The nanobody covered a patch of helix and neighboring strand on an HPr-rel-A system PqqD family peptide chaperone from Actinomycetota, a surface that mixes small and aliphatic side chains with charged ones.

The target, possibly one domain of the full protein: MDERHPETPERSGEVWVRRETERVAVYVPATGQLHALNASALAIWELCDGMTTIDEMIRAVAELTDAGLEQAERDVVRTLDELAERGLVER

The starting nanobody: DVQLVESGGGLVNPGGSLRLSCAASGRTSSRRVMGWFRQAPGKEREFVVAITPYYLIFDAVSLEGRFTISRDNAKNTVYLQINSLRPEDTAVYYCASARSRLTAGLLRPAGYDYWGQGTLVTVSS

Here is the predicted structure of the unmutated complex.
Amino acid sequence: MDERHPETPERSGEVWVRRETERVAVYVPATGQLHALNASALAIWELCDGMTTIDEMIRAVAELTDAGLEQAERDVVRTLDELAERGLVER
Amino acid sequence: DVQLVESGGGLVNPGGSLRLSCAASGRTSSRRVMGWFRQAPGKEREFVVAITPYYLIFDAVSLEGRFTISRDNAKNTVYLQINSLRPEDTAVYYCASARSRLTAGLLRPAGYDYWGQGTLVTVSS
């Protein structure tokens, strides 16, 4: 086992989720903030269950998108940083 | 246990539209991935589209966005809207359910543990 990213991010707080045509709106009642997530951000955010390591997310994304592991790693790490900046996940 | 019952199949003309429904039973059905598969005569069951509890949608690229899934968790029902129907869309359509874990298995029949009986869609030639 070669664990480069053993962290298990978890979605933050209570949210309300609504599907729009091409995006999902995530509303955070505590702050009144509304976030629109595209498909890749949504997939990564849904994986943030507190029990899935970032390494596991990378493998899942690579397989689901038929991307190489290096590309999936870049996409997952970047997206997690963005989600954390918005307060949607805890790392 | 989850029980799935599809409805809405029938005979349609090319270019037409059809809406399939899948009624799910069980208190936790809103927490499951729901998917649609189809099986044309002489072919293997193939993935069409799926929707997760957080409304993430996976669709088969080859179907060119003509297949749209939605879910109404209050009614425990999943829908499949099929637009611009073609003769090659003729198949038995199956609703399926899986635990809410995002894996590539959700693109394959083996990733689903509950299945409906299927509803036949026939597109005239």
């Amino acid at each position: 086992m070669d664990e480069r990213h053993p962290e298990t991010p978890e979605r933050s707080g209570e949210v309300w989720v609504r599907r729009e045509t091409e995006r999902v709106a995530v509303y955070v009642p505590a702050t009144g903030q509304l976030h629109a997530l595209n498909a890749s951000a949504l997939a990564i955010w849904e994986l943030c269950d507190g029990m899935t390591t970032i390494d596991e997310m990378i493998r899942a994304v690579a397989e689901l998108t038929d991307a190489g592991l290096e590309q999936a790693e870049r996409d997952v790490v970047r997206t997690l940083d963005e989600l954390a900046e918005r307060g949607l996940v805890e790392r | 246990d989850v029980q799935l019952v599809e409805s809405g199949g029938g005979l349609v003309n090319p270019g037409g539209s059809l809406r399939l429904s899948c009624a799910a039973s069980g208190r936790t059905s809103s927490r499951r991935v729901m998917g649609w598969f189809r099986q044309a005569p002489g072919k293997e069951r193939e993935f069409v589209v799926a929707i997760t509890p957080y409304y993430l949608i996976f669709d088969a690229v080859s179907l060119e966005g003509r297949f749209t899934i939605s879910r109404d968790n209050a009614k425990n029902t999943v829908y499949l809207q099929i637009n611009s129907l073609r003769p090659e869309d003729t198949a038995v359509y199956y609703c399926a359910s899986a635990r809410s874990r995002l894996t590539a298995g959700l693109l394959r029949p083996a990733g689903y543990d509950y299945w409906g009986q299927g509803t036949l869609v026939t597109v005239s030639s």

Numbering runs sequentially along each chain, not by an antibody scheme. All structures and outcomes here were predicted by computer, and none was measured. Each round mutated the template, meaning the best binder so far.

Round 1 made Y55->G/L102->I. In the binder's CDR2, Y55 lay against the target's strand residues V17 and R19, with a backbone hydrogen bond to R19. In CDR3, L102 rested on the target's helix at A43, E46 and L47. The result was a large predicted loss, and the mutant could not be placed reliably. Glycine removes a side chain and loosens the backbone, either of which may have hurt.

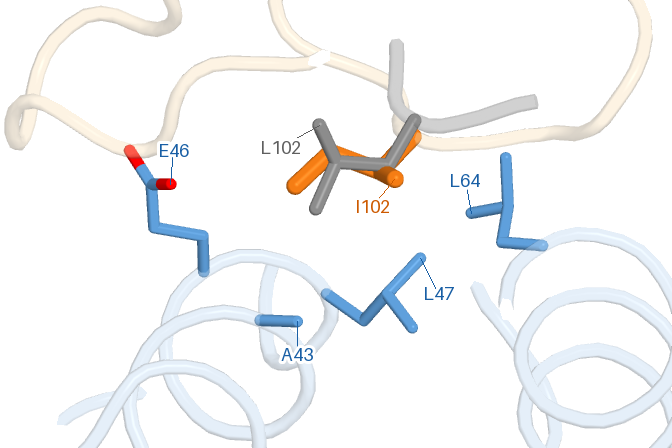
L102->I near target A43, E46, L47 and L64, with the old side chain gray, the new one orange and the target's residues blue. Dashes in these pictures mark polar contacts in a single prediction; a bond that most other predictions lack is treated as absent in the text.

Round 2 changed the same two residues, with Y55->L/L102->I. Predicted affinity rose sharply, and this became the template. L55 kept the tyrosine's contacts and added target R18, I102 touched what leucine had, and binder Y54 gained a backbone hydrogen bond to target E46. The credit cannot be divided, but these two mutants differed only at 55, where leucine far outdid glycine, probably by covering the strand.

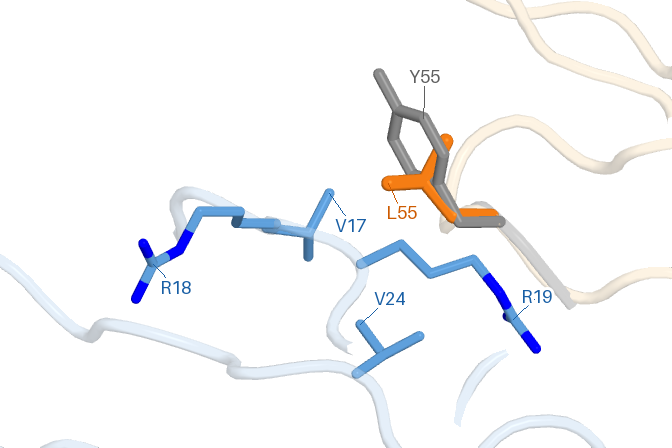
Y55->L beside target V17, R18, R19 and V24.

Round 3 tried L56->F/I102->F. L56 in CDR2 sat on target A39, L42 and A43, and I102 on A43, E46 and L47. The pair was predicted to impair binding severely. F56 retained its partners while F102 had no lasting contact, which cast suspicion on the ring at 102 without clearing the other.

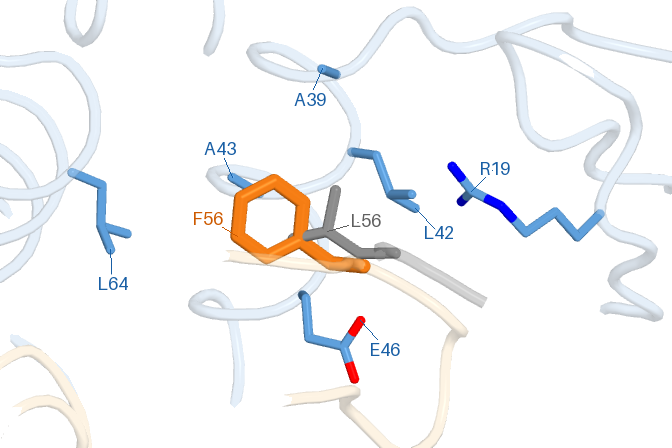
L56->F among target R19, A39, L42, A43, E46 and L64.

Round 4 made T103->S at a CDR3 residue that only grazed target L64. It brought a predicted gain and was carried forward. Serine grazed L64 too, so the contacts offered no explanation.

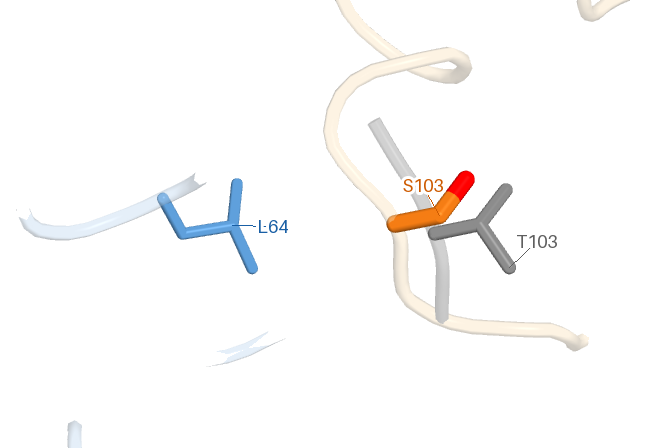
T103->S next to target L64.

In round 5, I102->F alone replaced the side chain lying on target A43, E46 and L47. Predicted affinity fell steeply. The phenylalanine reached only L47, suggesting that a rigid ring could not settle against the helix as a compact aliphatic group did.

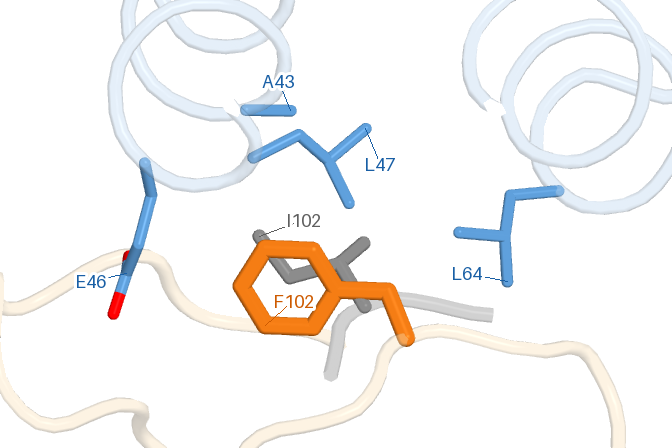
I102->F with target A43, E46, L47 and L64.

Round 6 introduced T52->H/R101->K. The binder's T52, in CDR2, touched and hydrogen-bonded to target E46, while R101 in CDR3 brushed the target's own T52 and E56. A large predicted loss followed, with no dependable pose. Histidine may have been too bulky to keep the threonine's bond, though lysine could have shared the blame.

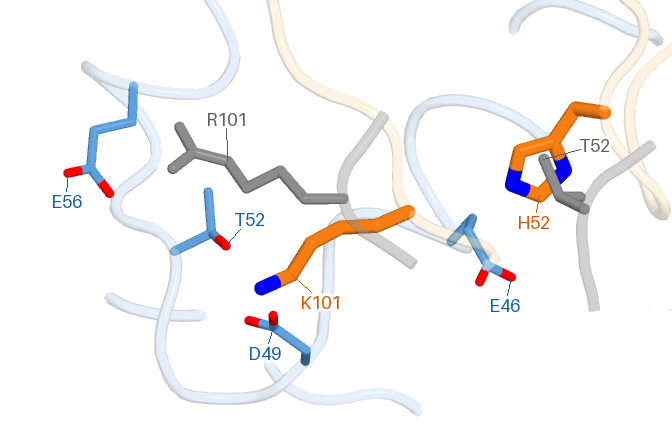
T52->H/R101->K with target E46, D49, T52 and E56.

Round 7 combined L55->T/L56->Y, replacing the leucines that covered target V17, R18 and R19, and A39, L42 and A43. This was predicted to be very harmful, and the binding mode became uncertain. Both mutations put a hydroxyl where plain hydrocarbon had met the target, a plausible cost that could not be pinned on either.

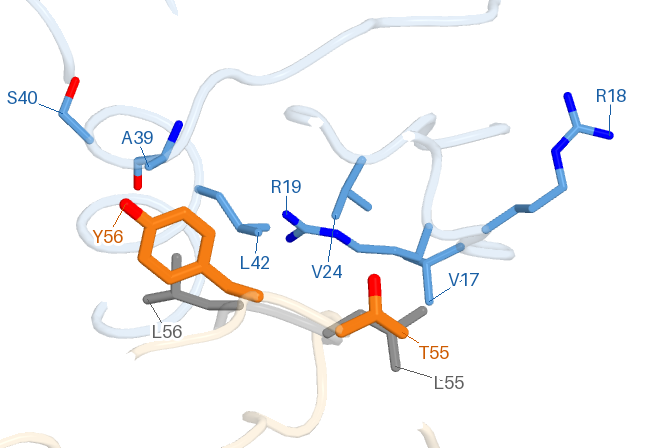
L55->T/L56->Y laid onto the earlier design's pose, with target V17, R18, R19, V24, A39, S40 and L42.

Round 8 tested Y54->M. This CDR2 tyrosine spanned target R11, V17, W45 and E46, and made a backbone hydrogen bond to E46. Predicted affinity dropped a long way. Methionine kept the bond and the other partners but lost V17, so the broad ring was probably needed to bridge strand and helix.

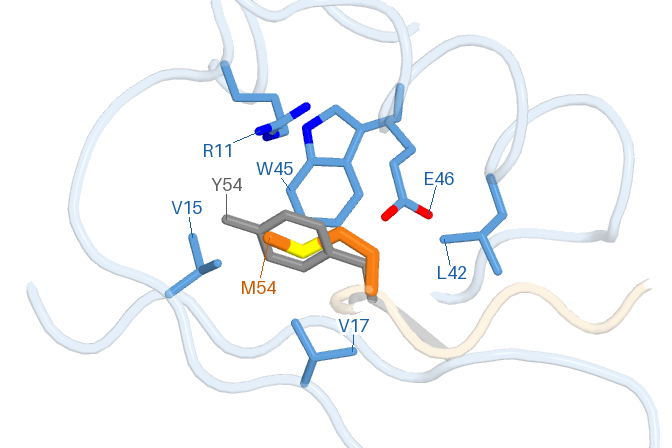
Y54->M among target R11, V15, V17, L42, W45 and E46.

Round 9 made R101->S, shortening the arginine that lightly touched target T52 and E56. The mutation was predicted to impair binding. Serine had no persistent contact, and the loss of a long, positive side chain near acidic E56 was the likely cause.

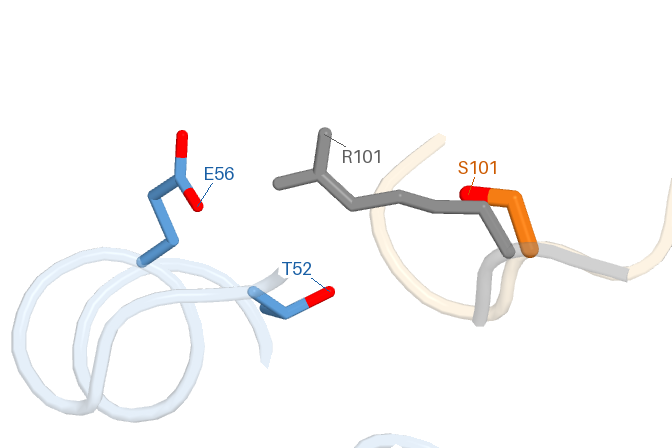
R101->S with target T52 and E56.

In round 10, A104->Y enlarged a CDR3 alanine that rested on target E63. The predicted loss was large. Tyrosine still touched E63 and found no new partner. Its bulk may have disturbed the loop, but the contacts did not show why it fared so badly.

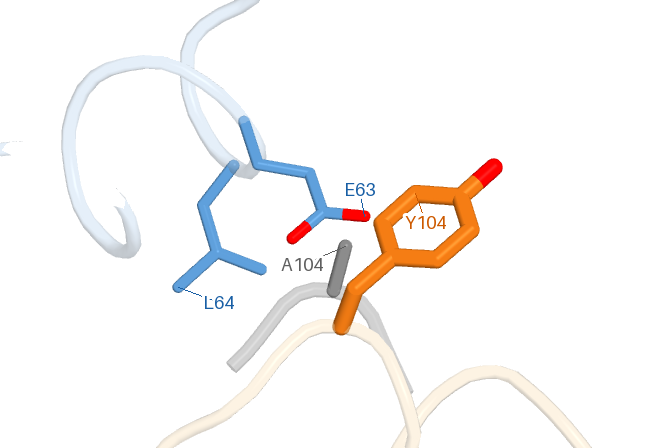
A104->Y beside target E63 and L64.

Round 11 made F58->L, where the CDR2 phenylalanine leaned on target L64. This was predicted to be helpful, and the template took it on. Yet L58 made no steady contact, binder A104 left target E63, and binder T52 stopped packing against E46 while keeping its hydrogen bond. These lost contacts did not account for the gain.

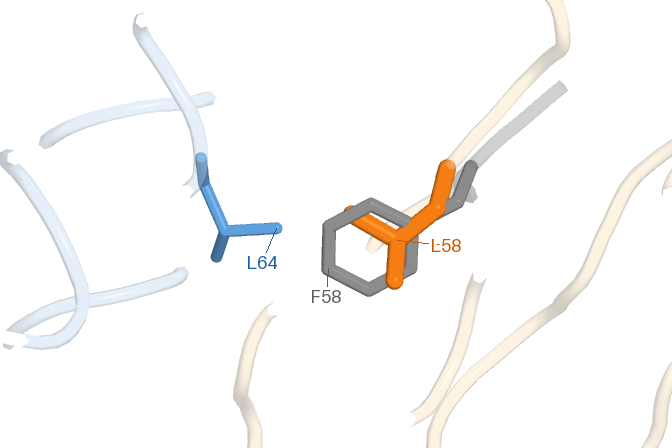
F58->L near target L64.

Round 12 tried I102->T at the contact with target A43, E46 and L47. Predicted affinity fell heavily, and no credible pose emerged. Threonine branches like isoleucine but is shorter and polar, so this site seemed to need hydrophobic surface as well as a compact shape.

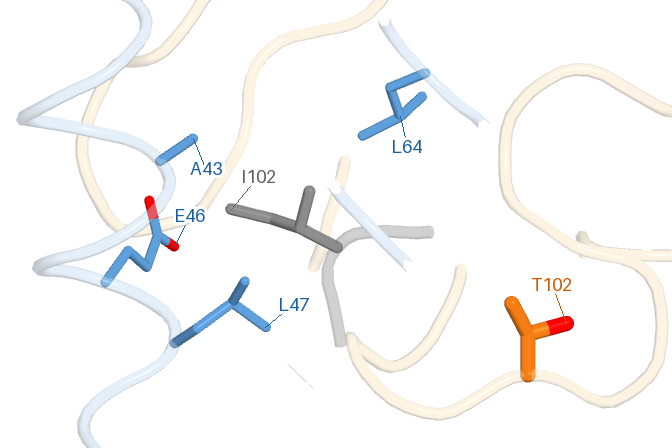
I102->T laid onto the earlier design's pose, with target A43, E46, L47 and L64.

Round 13 paired Y54->W/L55->I. Y54 had touched target R11, V17, W45 and E46, and L55 the strand from V17 to R19. Together they gave a large predicted loss and an unresolved placement. The bigger ring may have crowded its site, or branching close to the backbone at 55 may have upset the bond to R19.

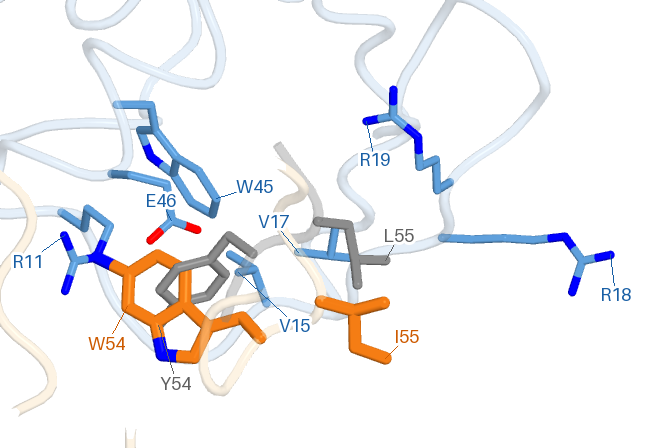
Y54->W/L55->I with target R11, V15, V17, R18, R19, W45 and E46.

Round 14 made T52->N/I102->P, altering the binder's hydrogen bond partner for target E46 and its cover for A43, E46 and L47. The combination was predicted to impair binding badly, and the complex could not be modelled with confidence. Asparagine moves the polar group and proline constrains the backbone, so either could have been responsible.

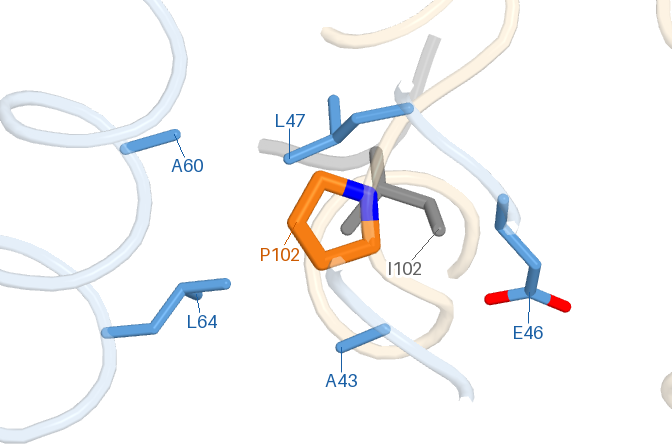
I102->P near target A43, E46, L47, A60 and L64.

Round 15 tested L56->P at the leucine seated on target A39, L42 and A43. The mutation was predicted to be highly harmful, leaving no trustworthy pose. Proline has less reach and no backbone NH, and it probably both uncovered this hydrophobic patch and distorted CDR2.

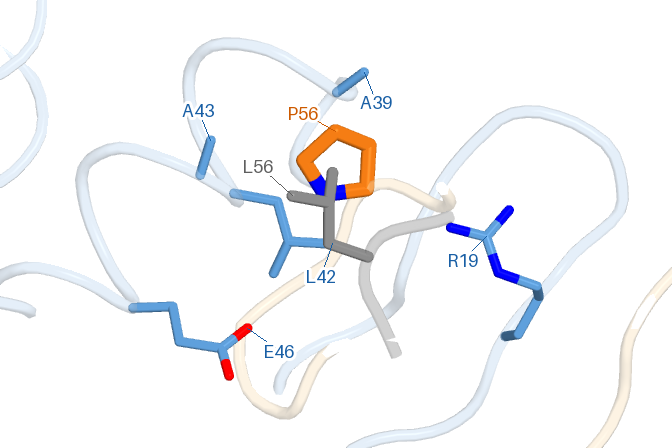
L56->P laid onto the earlier design's pose, with target R19, A39, L42, A43 and E46.

Round 16 made L55->F, replacing the leucine along target V17, R18 and R19. It was predicted to be harmless but no real improvement, so leucine stayed. F55 lost R18 and kept V17, R19 and the backbone bond, while binder A104 touched target E63 again. The strand apparently accepted either sizeable hydrophobic side chain.

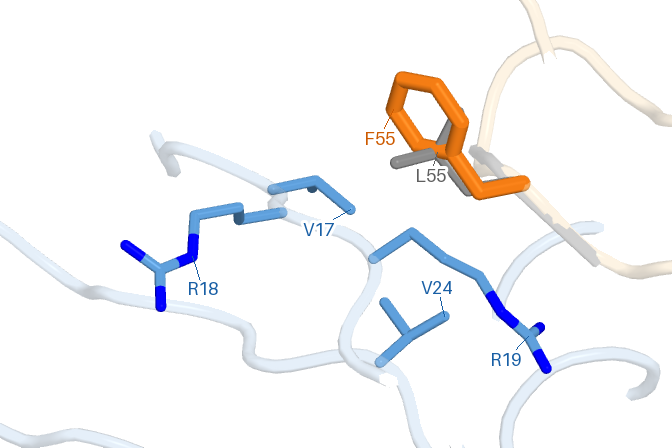
L55->F beside target V17, R18, R19 and V24.

Round 17 tried Y54->I/L55->H, at the tyrosine touching target R11, V17, W45 and E46 and the leucine on V17, R18 and R19. Predicted affinity fell sharply, with no reliable placement. Losing the ring at 54 would fit the methionine result, although the more polar histidine may also have contributed.

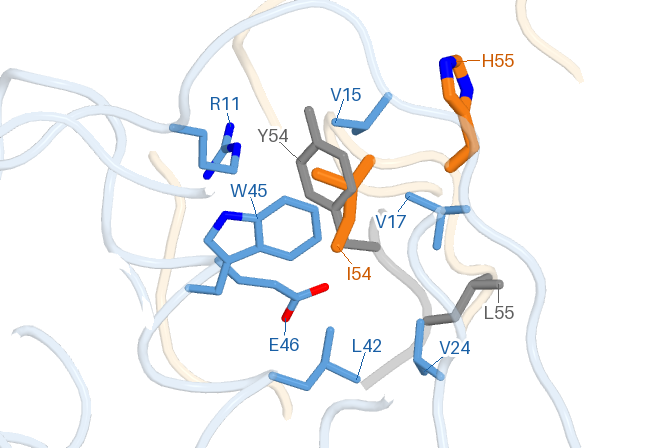
Y54->I/L55->H with target R11, V15, V17, V24, L42, W45 and E46.

The best design overall came from round 11 and carried Y55->L/F58->L/L102->I/T103->S, for a large predicted gain over the start.

Its sequence: DVQLVESGGGLVNPGGSLRLSCAASGRTSSRRVMGWFRQAPGKEREFVVAITPYLLILDAVSLEGRFTISRDNAKNTVYLQINSLRPEDTAVYYCASARSRISAGLLRPAGYDYWGQGTLVTVSS

In its confidently modelled interface, binder R101 lay against target L47, T52 and E56, with a hydrogen bond to T52 and a salt bridge to E56. Binder I57 and L107, never mutated, touched target R19 and L64 respectively.

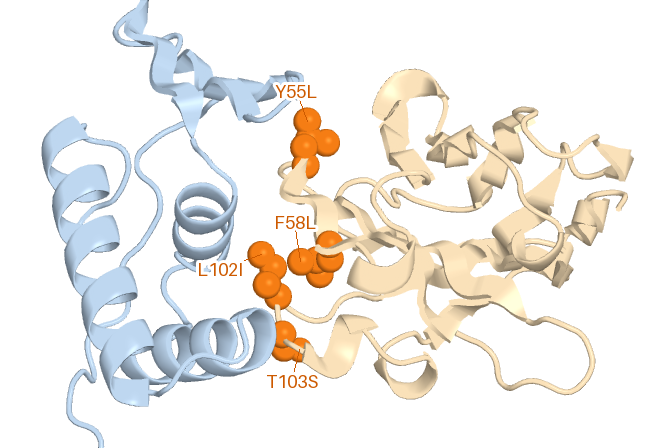
The whole final complex, with the target pale blue, the binder pale orange and side chains that differ from the start as orange spheres.

On this target, the predictions favored a binder whose CDR2 covered both strand and helix. That meant tyrosine at 54 across target R11, V17, W45 and E46, leucine or phenylalanine at 55 with its backbone bonded to R19, and leucine at 56 on A39, L42 and A43. Threonine at binder 52 supplied a hydrogen bond to E46, though it was never changed alone. In CDR3, they favored a compact aliphatic side chain at 102 on target A43, E46 and L47, and arginine at 101 facing E56. Leucine at 58 and serine at 103 were preferred for reasons the contacts left open.

The predictions argued against methionine at 54, glycine at 55, proline at 56, serine at 101, phenylalanine or threonine at 102, and tyrosine at 104. Other unfavorable substitutions were seen only in pairs and remained suspect individually.